Reading a predicted interface one swap at a time: a minibinder against an Ig-like domain repeat protein

The target was an Ig-like domain repeat protein from Agromyces, a genus of soil bacteria, and the stretch modelled here may be only one domain of it. Its sequence was as follows: MRILSRTTLALTAAAAIATFGIAAPAHAAPPAHSNAPSASAMAGAPAGQDVTITYDLNRGAQAVADQVCELDGGEVPCDDVADSTTKKASTYSVDLTGLSVGDHVFTVTFVLTDGGTASASAEFTIEQTLEEACAYLTGILTTSETETWVWKCIANPYTGSIPTVIELVETGIEVLTPYCPSGDFAGSFASAPPLLGEWYCNA

The site had two main parts. One was a helix running through Ile166, Val169, Glu170, Ile173, Glu174 and Thr177, with greasy and acidic side chains. The other was a strand from Asp184 to Ala190, bordered by Trp199 on another strand and by loop residues such as Gly183 and Ser191.

No binding was measured at any point: the structures and the outcomes alike were computed by a model.

The binder was a minibinder, a small protein of 72 residues. It began with this sequence: QSPIEIRFRVKYFPDDSDGERFKFKVEFVFYDDNGEPLYIEAESSSPEEALEALLEFIKMALPELEEEEEED

Predicted starting complex, target first:
Amino acid sequence: MRILSRTTLALTAAAAIATFGIAAPAHAAPPAHSNAPSASAMAGAPAGQDVTITYDLNRGAQAVADQVCELDGGEVPCDDVADSTTKKASTYSVDLTGLSVGDHVFTVTFVLTDGGTASASAEFTIEQTLEEACAYLTGILTTSETETWVWKCIANPYTGSIPTVIELVETGIEVLTPYCPSGDFAGSFASAPPLLGEWYCNA
Amino acid sequence: QSPIEIRFRVKYFPDDSDGERFKFKVEFVFYDDNGEPLYIEAESSSPEEALEALLEFIKMALPELEEEEEED
């Protein structure tokens, strides 16, 4: 997992304590709570290829003049109406849907009526779902709560050569075992008609 | 052509000798054209290593067990 850049950026952002962390004279130090606005953002747990981002703004008494939301550097709709508002803070929520597999960065930038700005980012990863993993193998996923297995990925018809069957078995084991929490994963494939195979997770 | 059926199971279980480790067992069952089963299995503390060992063995041994030569 290559997360070094995300971690490094977060540490760099946290190290940007110029407003508070300066060992400047306390008697001349900025107020412990500067008037500078601040924001934070957090990604919820992804649900398939969808995620909800919650983000907060500490704006003080100022109103929001503008929001710009970005996903991976591309503009996306913001939540224009705060989910909740106090005298000095607002909370927002945006649903991002249909996301590609991989790492993503959501960024919000607020502009306040006094010209103040604040921004925040949330990093998250869309993992391949079981449904998508089975579809990658060109299979059809079936689930059950009443059988000895909890899910099956039923393979699409394939060539019956032994090397092809071995490749299917190997690839299916690598792709699908992470989705089998019982740790009891199995399958059956034939090299001659009918060319029907399946991978499955037992309960 | 000598059809086969490949059945497999990937399962883990406690390591009997250590008690705190797990062993992963990968089992393959092949059926030749006479209906006779051939059981091949490998164990390892890593599912990836057990699978690699078993598939390496299968790649070396399976062509001789097939009546079908690779036509390619």
């Amino acid at each position: 997992m290559r997360i070094l850049s995300r971690t490094t950026l977060a540490l760099t952002a946290a190290a940007a304590i110029a407003t508070f962390g300066i060992a400047a004279p306390a008697h001349a130090a900025p107020p412990a709570h500067s008037n500078a606005p601040s924001a934070s953002a957090m990604a919820g747990a992804p649900a398939g290829q969808d995620v909800t981002i919650t983000y907060d703004l500490n704006r003080g008494a100022q109103a929001v003049a503008d929001q710009v939301c970005e996903l991976d550097g591309g503009e996306v709709p913001c939540d224009d109406v705060a989910d909740s508002t106090t005298k000095k803070a607002s909370t927002y929520s945006v649903d991002l849907t249909g996301l590609s597999v991989g790492d993503h960065v959501f960024t919000v930038t607020f502009v306040l009526t006094d010209g103040g700005t604040a921004s925040a980012s949330a990093e998250f990863t869309i993992e391949q779902t079981l449904e998508e993993a089975c579809a990658y193998l060109t299979g059809i996923l079936t689930t059950s709560e009443t059988e000895t297995w909890v899910w099956k990925c039923i393979a699409n018809p394939y060539t019956g050569s032994i090397p092809t069957v071995i490749e299917l078995v190997e690839t299916g084991i690598e792709v699908l075992t992470p989705y089998c929490p019982s740790g009891d994963f199995a399958g059956s494939f034939a090299s001659a008609p009918p060319l029907l195979g399946e991978w499955y997770c037992n309960a | 052509q000598s059809p086969i059926e490949i059945r497999f199971r990937v399962k883990y279980f406690p390591d009997d000798s250590d008690g705190e480790r797990f062993k992963f067992k990968v089992e393959f069952v092949f059926y030749d054209d006479n209906g006779e089963p051939l059981y091949i299995e490998a164990e390892s503390s890593s599912p990836e290593e057990a699978l690699e060992a078993l598939l390496e063995f299968i790649k070396m041994a399976l062509p001789e067990l097939e009546e079908e030569e690779e036509e390619d």

In the starting model, the binder's first strand ran along the target's strand, with backbone hydrogen bonds between them, while its first helix faced the target's helix. Each variant below was compared with the running best at that moment.

The first variant carried F8W and L51K. It was less likely to bind, by the model, so the starting design stayed the running best. The binder's Phe8, on the first strand, had packed against Val169, Ile173, Phe185 and Trp199 of the target, and Leu51, on the helix, had rested on Ile173. The model could not place the variant reliably, so the contacts don't say which swap did the harm.

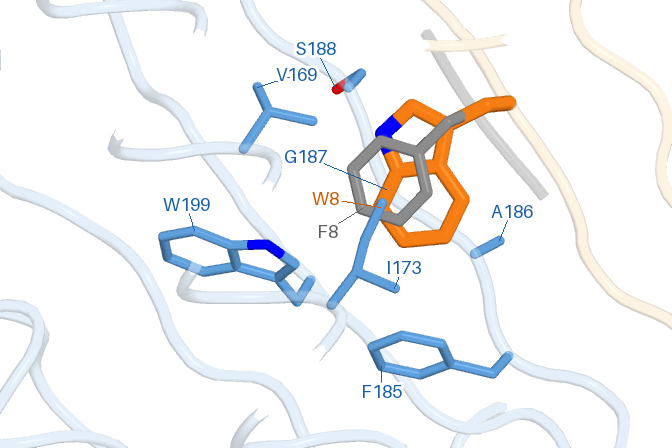
Close-up of F8W, with the old side chain in gray, the new one in orange, and target residues including Val169, Ile173, Phe185 and Trp199 in blue. The close-ups each come from a single predicted structure, whose polar contacts are dashed; the discussion ignores those that don't recur across predictions.

Next came I6Y with K11S, and this pair was a far poorer predicted binder; the starting design was kept. Ile6 had packed on the target's Ile166 and Val169, and Lys11 had paired its positive charge with Asp184. No trustworthy pose came back. Serine carries no charge, so losing that salt bridge may have contributed.

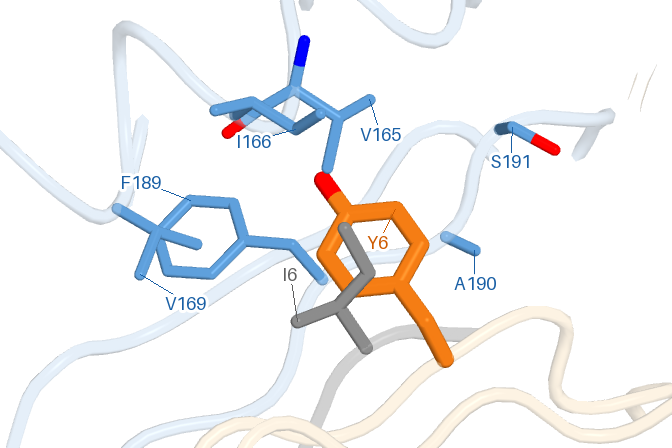
I6Y laid onto the earlier design's pose, near target residues Ile166, Val169 and Phe189.

The following variant joined E5D to L51Q. It was computed to be unfavorable, and the running best did not change. Glu5 had hydrogen-bonded to the target's Ser188, and Leu51 had packed on Ile173. Aspartate keeps the charge of glutamate but is shorter, so it may have struggled to reach Ser188. With the binding pose uncertain, that remains a guess.

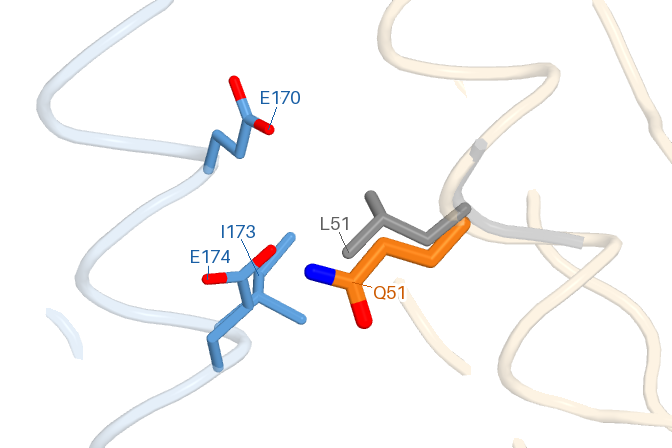
L51Q laid onto the earlier design's pose, with target residues Glu170, Ile173 and Glu174.

Then R7L and F8L were made together. By the model, this variant was far less likely to bind, and the starting design was retained. Arg7 had made only slight contact with Gly187 and Ser188, whereas Phe8 had sat among several greasy target residues. Leucine is greasy too, but it has no aromatic ring and is smaller, which may explain part of the loss. The variant's own pose was too uncertain to check.

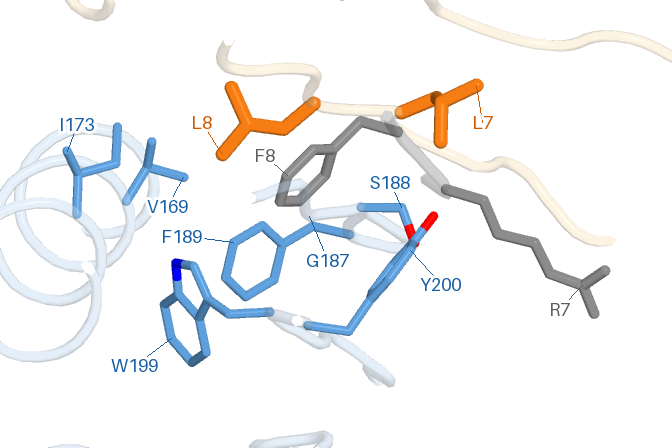
Close-up of F8L and R7L, with target residues including Val169, Ile173, Phe189 and Trp199.

Three swaps came next: F8W, Y12K and L55K. Together they gave a better predicted binder, and this variant became the running best. The binder shifted on the target. Trp8 now packed on Val169, Ala186, Trp199 and Glu198, and kept its backbone hydrogen bond with Gly187. Lys12 still touched Gly183, as Tyr12 had, and added a backbone hydrogen bond there. Leu55 had packed on Glu170, an acidic partner for a greasy side chain; Lys55 formed a salt bridge with it. That pairing of opposite charges probably helped, though the three swaps were never separated.

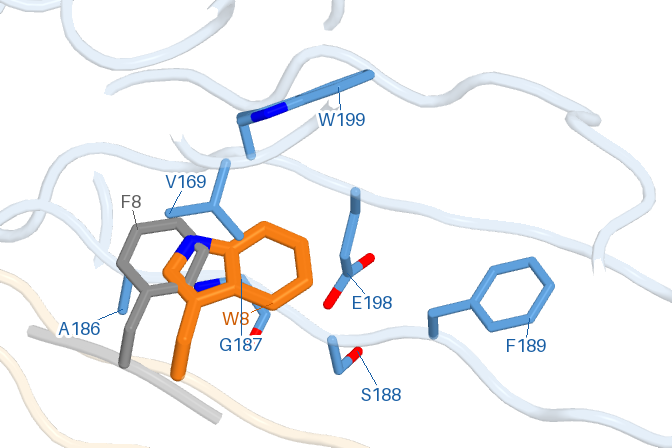
Close-up of F8W, with target residues including Val169, Ala186, Glu198 and Trp199.

On that new background, K12Y, F28I and E52A were tried. The result was computed to be strongly unfavorable, so the running best stood. Lys12 had been bonded through its backbone to the target's Gly183, Phe28 had packed on Val169, and Glu52 had sat close to Glu170, a pair of like charges. Removing Glu52's charge might have been expected to ease that repulsion, but no rescue was seen in this company. Without a dependable pose, the blame can't be divided.

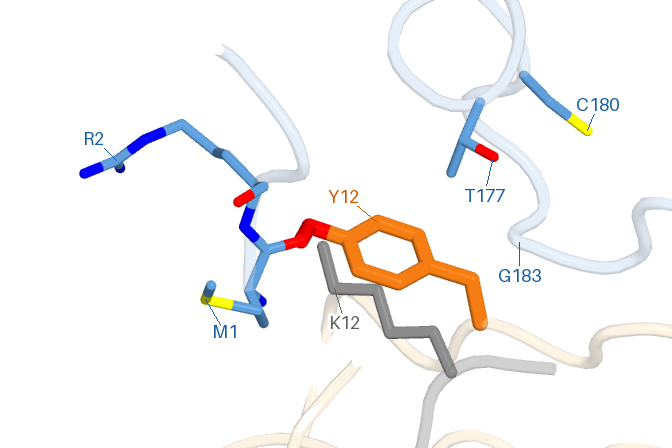
Close-up of K12Y, with target residues including Thr177, Cys180 and Gly183.

E5R and K11L followed. This was a far poorer predicted binder, and it was set aside. In the running best, both old side chains made only glancing contact, Glu5 with Phe189 and Lys11 with Gly183 and Asp184. Such light contacts don't account for so large a drop, and the model offered no firm pose to fill the gap.

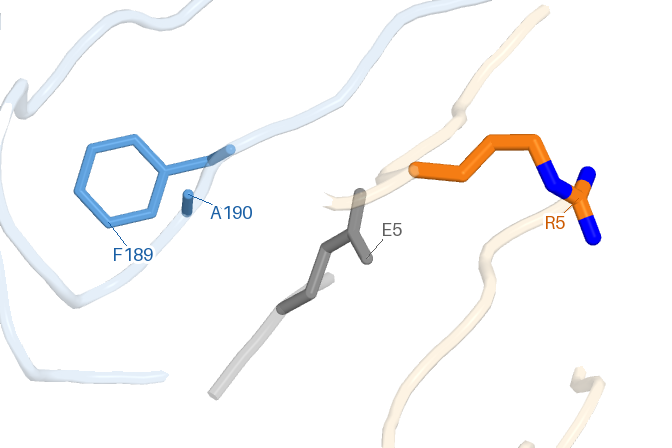
E5R laid onto the earlier design's pose, with target residues Phe189 and Ala190.

The next variant combined V10I with L51K. It was more likely to bind, by the model, and took over as the running best. Val10 had packed on Ile173 and Phe185; Ile10 lost that packing but kept the backbone hydrogen bond with Phe185. Leu51 had been resting on Glu170. After another shift in pose, Lys51 packed on Ile173, Glu174 and Thr177 and formed a salt bridge with Glu174. That new charge pairing is the likelier source of the gain, though the two swaps were tested only as a pair.

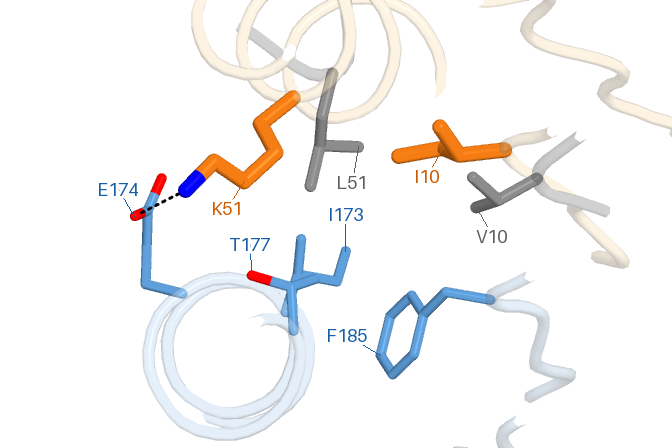
Close-up of L51K and V10I, with the old binder laid onto the new pose and target residues Ile173, Glu174, Thr177 and Phe185.

K12G and L65A were then introduced. The variant was far less likely to bind, by the model, and the running best was kept. Here the pose was clear. Gly12 held the backbone hydrogen bond with Gly183 but lost the side-chain packing. On the helix, Leu65 had packed on the target's Ile166, and Ala65 only grazed it. Both swaps cut away side chain, so lost packing is a reasonable explanation, shared between them.

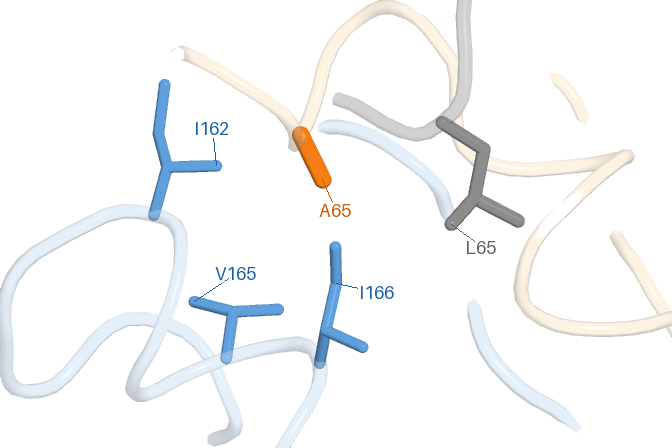
Close-up of L65A, with the old binder laid onto the new pose and target residues Ile162, Val165 and Ile166.

After that, E5Q was paired with I10V. The computed effect was heavily unfavorable, and nothing was carried forward. Val10 kept its backbone bond to Phe185 and even regained packing on it. Gln5 lost the firm contact Glu5 had made with Ala190, and Leu62 elsewhere on the binder let go of Ile166. These are modest changes for so large a loss, and the contacts leave most of it unexplained.

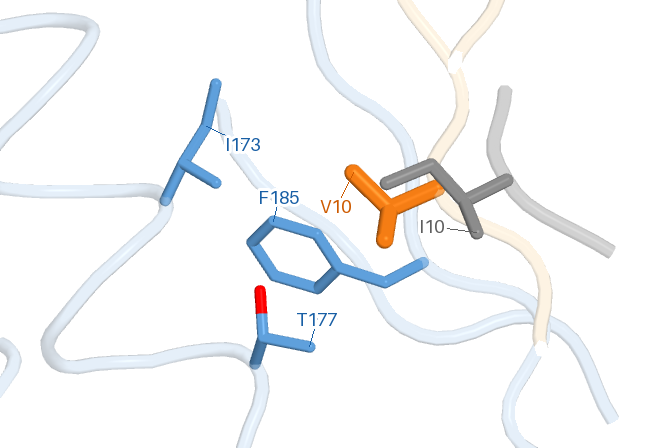
Close-up of I10V, with target residues Ile173, Thr177 and Phe185.

R9I came with K59L. This variant too was a far poorer predicted binder, so the running best held. Arg9, on the first strand, had formed a salt bridge with the target's Asp184 and packed on Ala186; Lys59, on the helix, had only brushed Glu170. Isoleucine cannot answer Asp184's charge, which may be a large part of the cost. No reliable pose was available to confirm it.

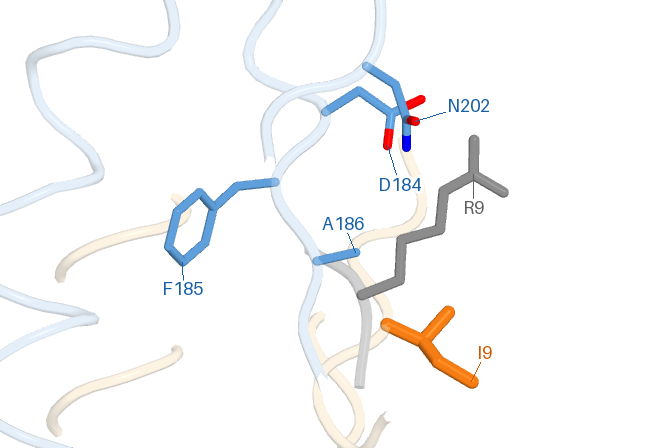
R9I laid onto the earlier design's pose, with target residues Asp184, Phe185, Ala186 and Asn202.

Next, E5V, W8L and R9A were made at once. The variant was far less likely to bind, by the model, and was dropped. Three strand contacts were at stake: Glu5 on Ala190, Trp8 across Val169, Ile173 and Trp199, and Arg9's salt bridge with Asp184. The new side chains brought neither an aromatic ring nor a charge, a plausible reason for the fall, but the pose was unsettled and the shares unknown.

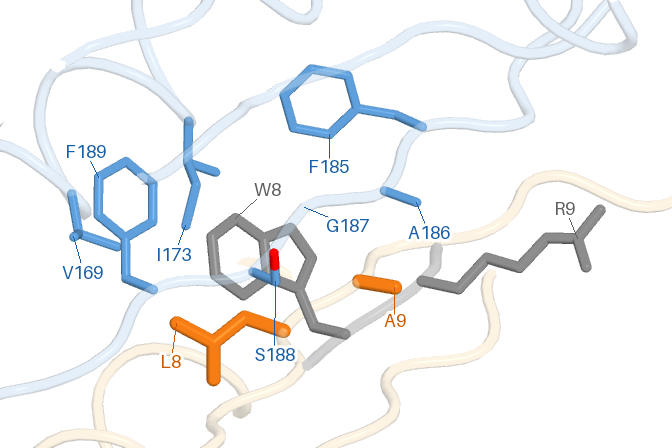
W8L and R9A laid onto the earlier design's pose, with target residues including Val169, Ile173, Ala186 and Phe189.

I40N and K59R were the next pair. They were computed to be favorable, and the variant became the running best. Position 40, on the binder's third strand, had no lasting contact with the target before or after. Lys59 had barely met Glu170, while Arg59 packed on it and formed a salt bridge. The gain plausibly came from that new charge pairing, although I40N was not tested apart from it.

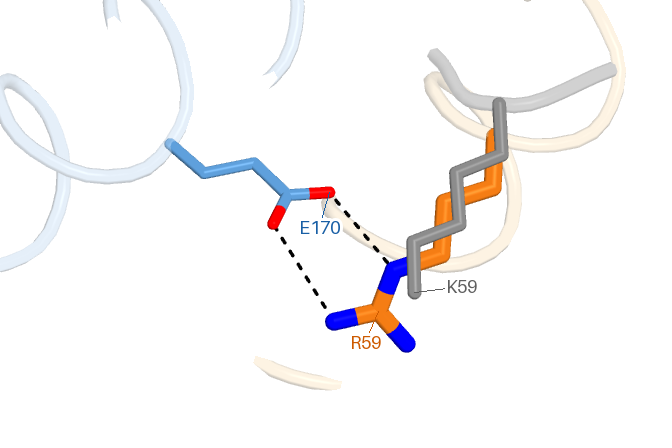
Close-up of K59R, with target residue Glu170.

Then came P3A with E68D. The model saw practically no difference, and the running best was left as it was. Pro3, in the loop before the first strand, had packed on the target's Ala192; Ala3 touched it only lightly. Residue 68 did not contact the target in either form. The small contact at Pro3 seems to have mattered little.

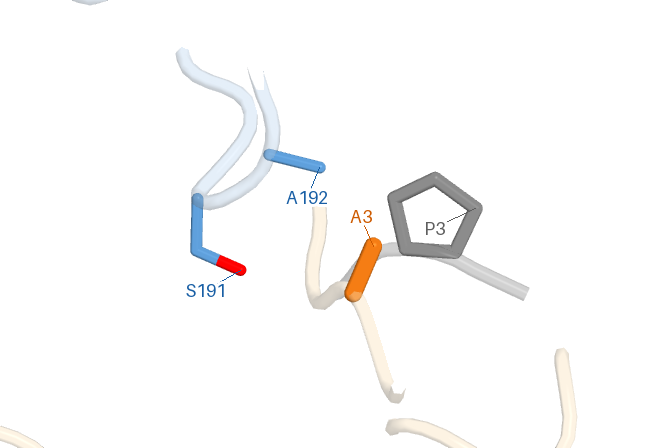
Close-up of P3A, with target residues Ser191 and Ala192.

I4S and E68Y gave much the same answer: predicted binding was about level, and the running best was not replaced. Residue 4 held the target's Ser191 through backbone hydrogen bonds, and these persisted with serine. Since the binder's backbone made them, the side chain could probably change at little cost. Tyr68, like Glu68, stayed clear of the target.

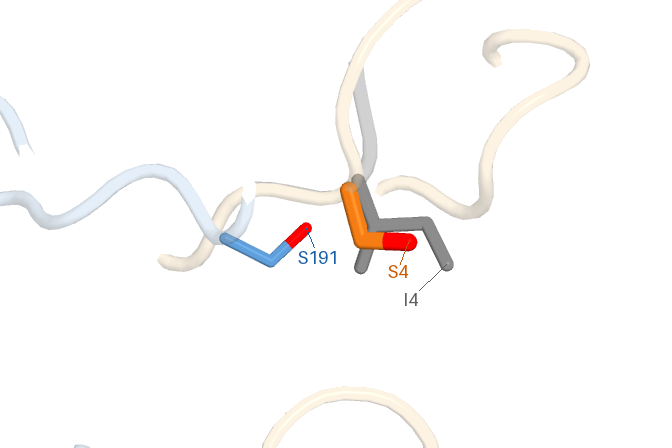
Close-up of I4S, with target residue Ser191.

E5F and R59Y were tried together. This was a poorer predicted binder, though not drastically so, and the running best remained. Phe5 made weaker contact with Ala190 than Glu5 had. Tyr59 lost both the packing and the salt bridge with Glu170, leaving a faint touch on Ile166. Tyrosine has no positive charge to offer Glu170, which may account for some of the loss.

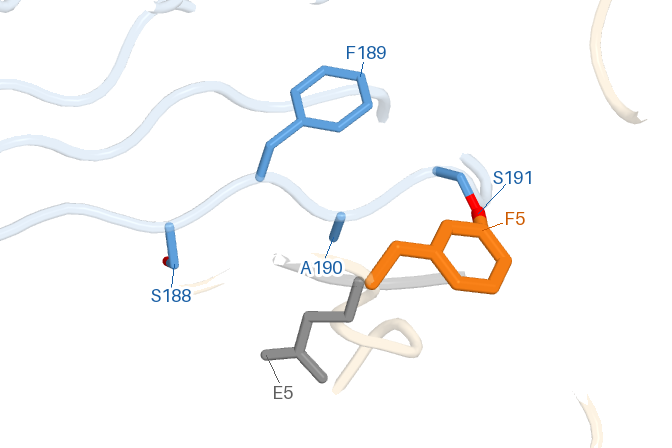
Close-up of E5F, with target residues Ser188, Phe189, Ala190 and Ser191.

W8Q, K12N and E48F followed. By the model, this variant was far less likely to bind, and it was not kept. Trp8 had covered a broad patch including Val169, Ile173, Phe189 and Trp199; Lys12 had packed on Gly183; Glu48 had sat near the like-charged Glu174. Glutamine is polar and has no ring, so it was probably a poor replacement in that greasy patch. The model settled on no clear pose, and the other two swaps may also have contributed.

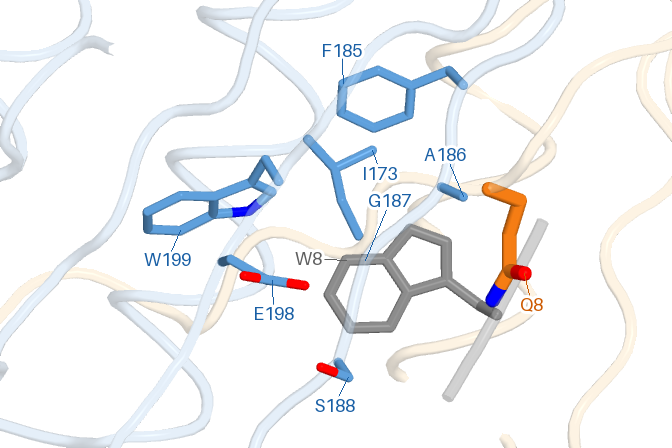
W8Q laid onto the earlier design's pose, with target residues including Ile173, Phe185, Glu198 and Trp199.

The last variant held I4A and E68M. It came out about even with the running best in predicted binding, so no change was made. Ala4 kept the same backbone hydrogen bonds with Ser191, in line with a position whose side chain matters little. Met68 made no lasting contact with the target.

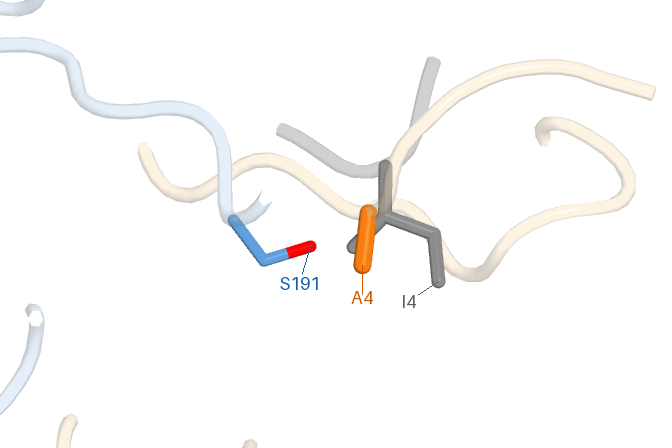
Close-up of I4A, with target residue Ser191.

The overall best was therefore the variant that brought in I40N and K59R, on top of F8W, V10I, Y12K, L51K and L55K. It was a far better predicted binder than the starting design, with a confidently modelled interface. Its sequence was: QSPIEIRWRIKKFPDDSDGERFKFKVEFVFYDDNGEPLYNEAESSSPEEAKEALKEFIRMALPELEEEEEED

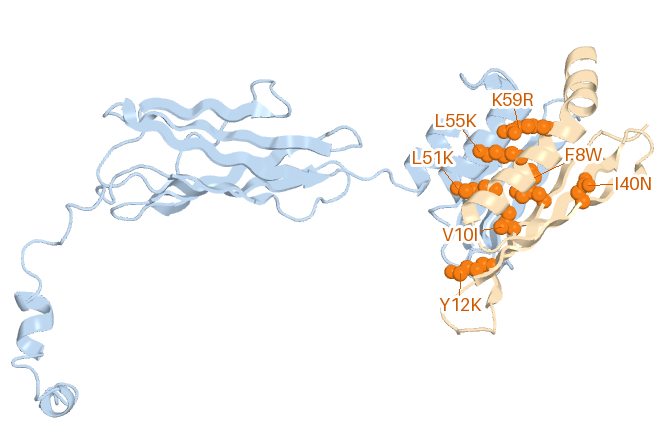
The whole final complex, with the target in pale blue, the binder in pale orange, and the side chains that differ from the start as orange spheres.

So what did this target seem to want from a binder? The predictions favored a first strand that paired with the target's strand through its backbone, with a large aromatic at position 8 against Val169, Ile173 and Trp199. Tryptophan served there in the best design, though its first appearance, beside L51K, fared poorly; leucine and glutamine appeared only in variants that lost heavily. Arginine at position 9, facing Asp184, was worth keeping, since both variants that replaced it fell far. Lysine at position 12 was favored over tyrosine, glycine and asparagine, always with other swaps present. Glutamate at position 5 was also best left alone: every variant that changed it did worse, for reasons the contacts explain only partly.

On the binder's helix, the predictions favored positive side chains facing the target's acidic ones: lysines at 51 and 55 and arginine at 59, near Glu170 and Glu174. Leucine and tyrosine at 59 both came in losing pairs. Greasy contacts still had a place, such as Leu65 on Ile166. Glu48 and Glu52 remained close to Glu174, where like charges should repel, yet the variants that removed either one lost badly alongside other swaps, so that question stays open. Positions 3 and 4 tolerated smaller side chains, and position 68 made no contact, so changes there offered little. What the predictions advise against is trimming or making polar the aromatic at 8, and giving up positive charge opposite the target's acids.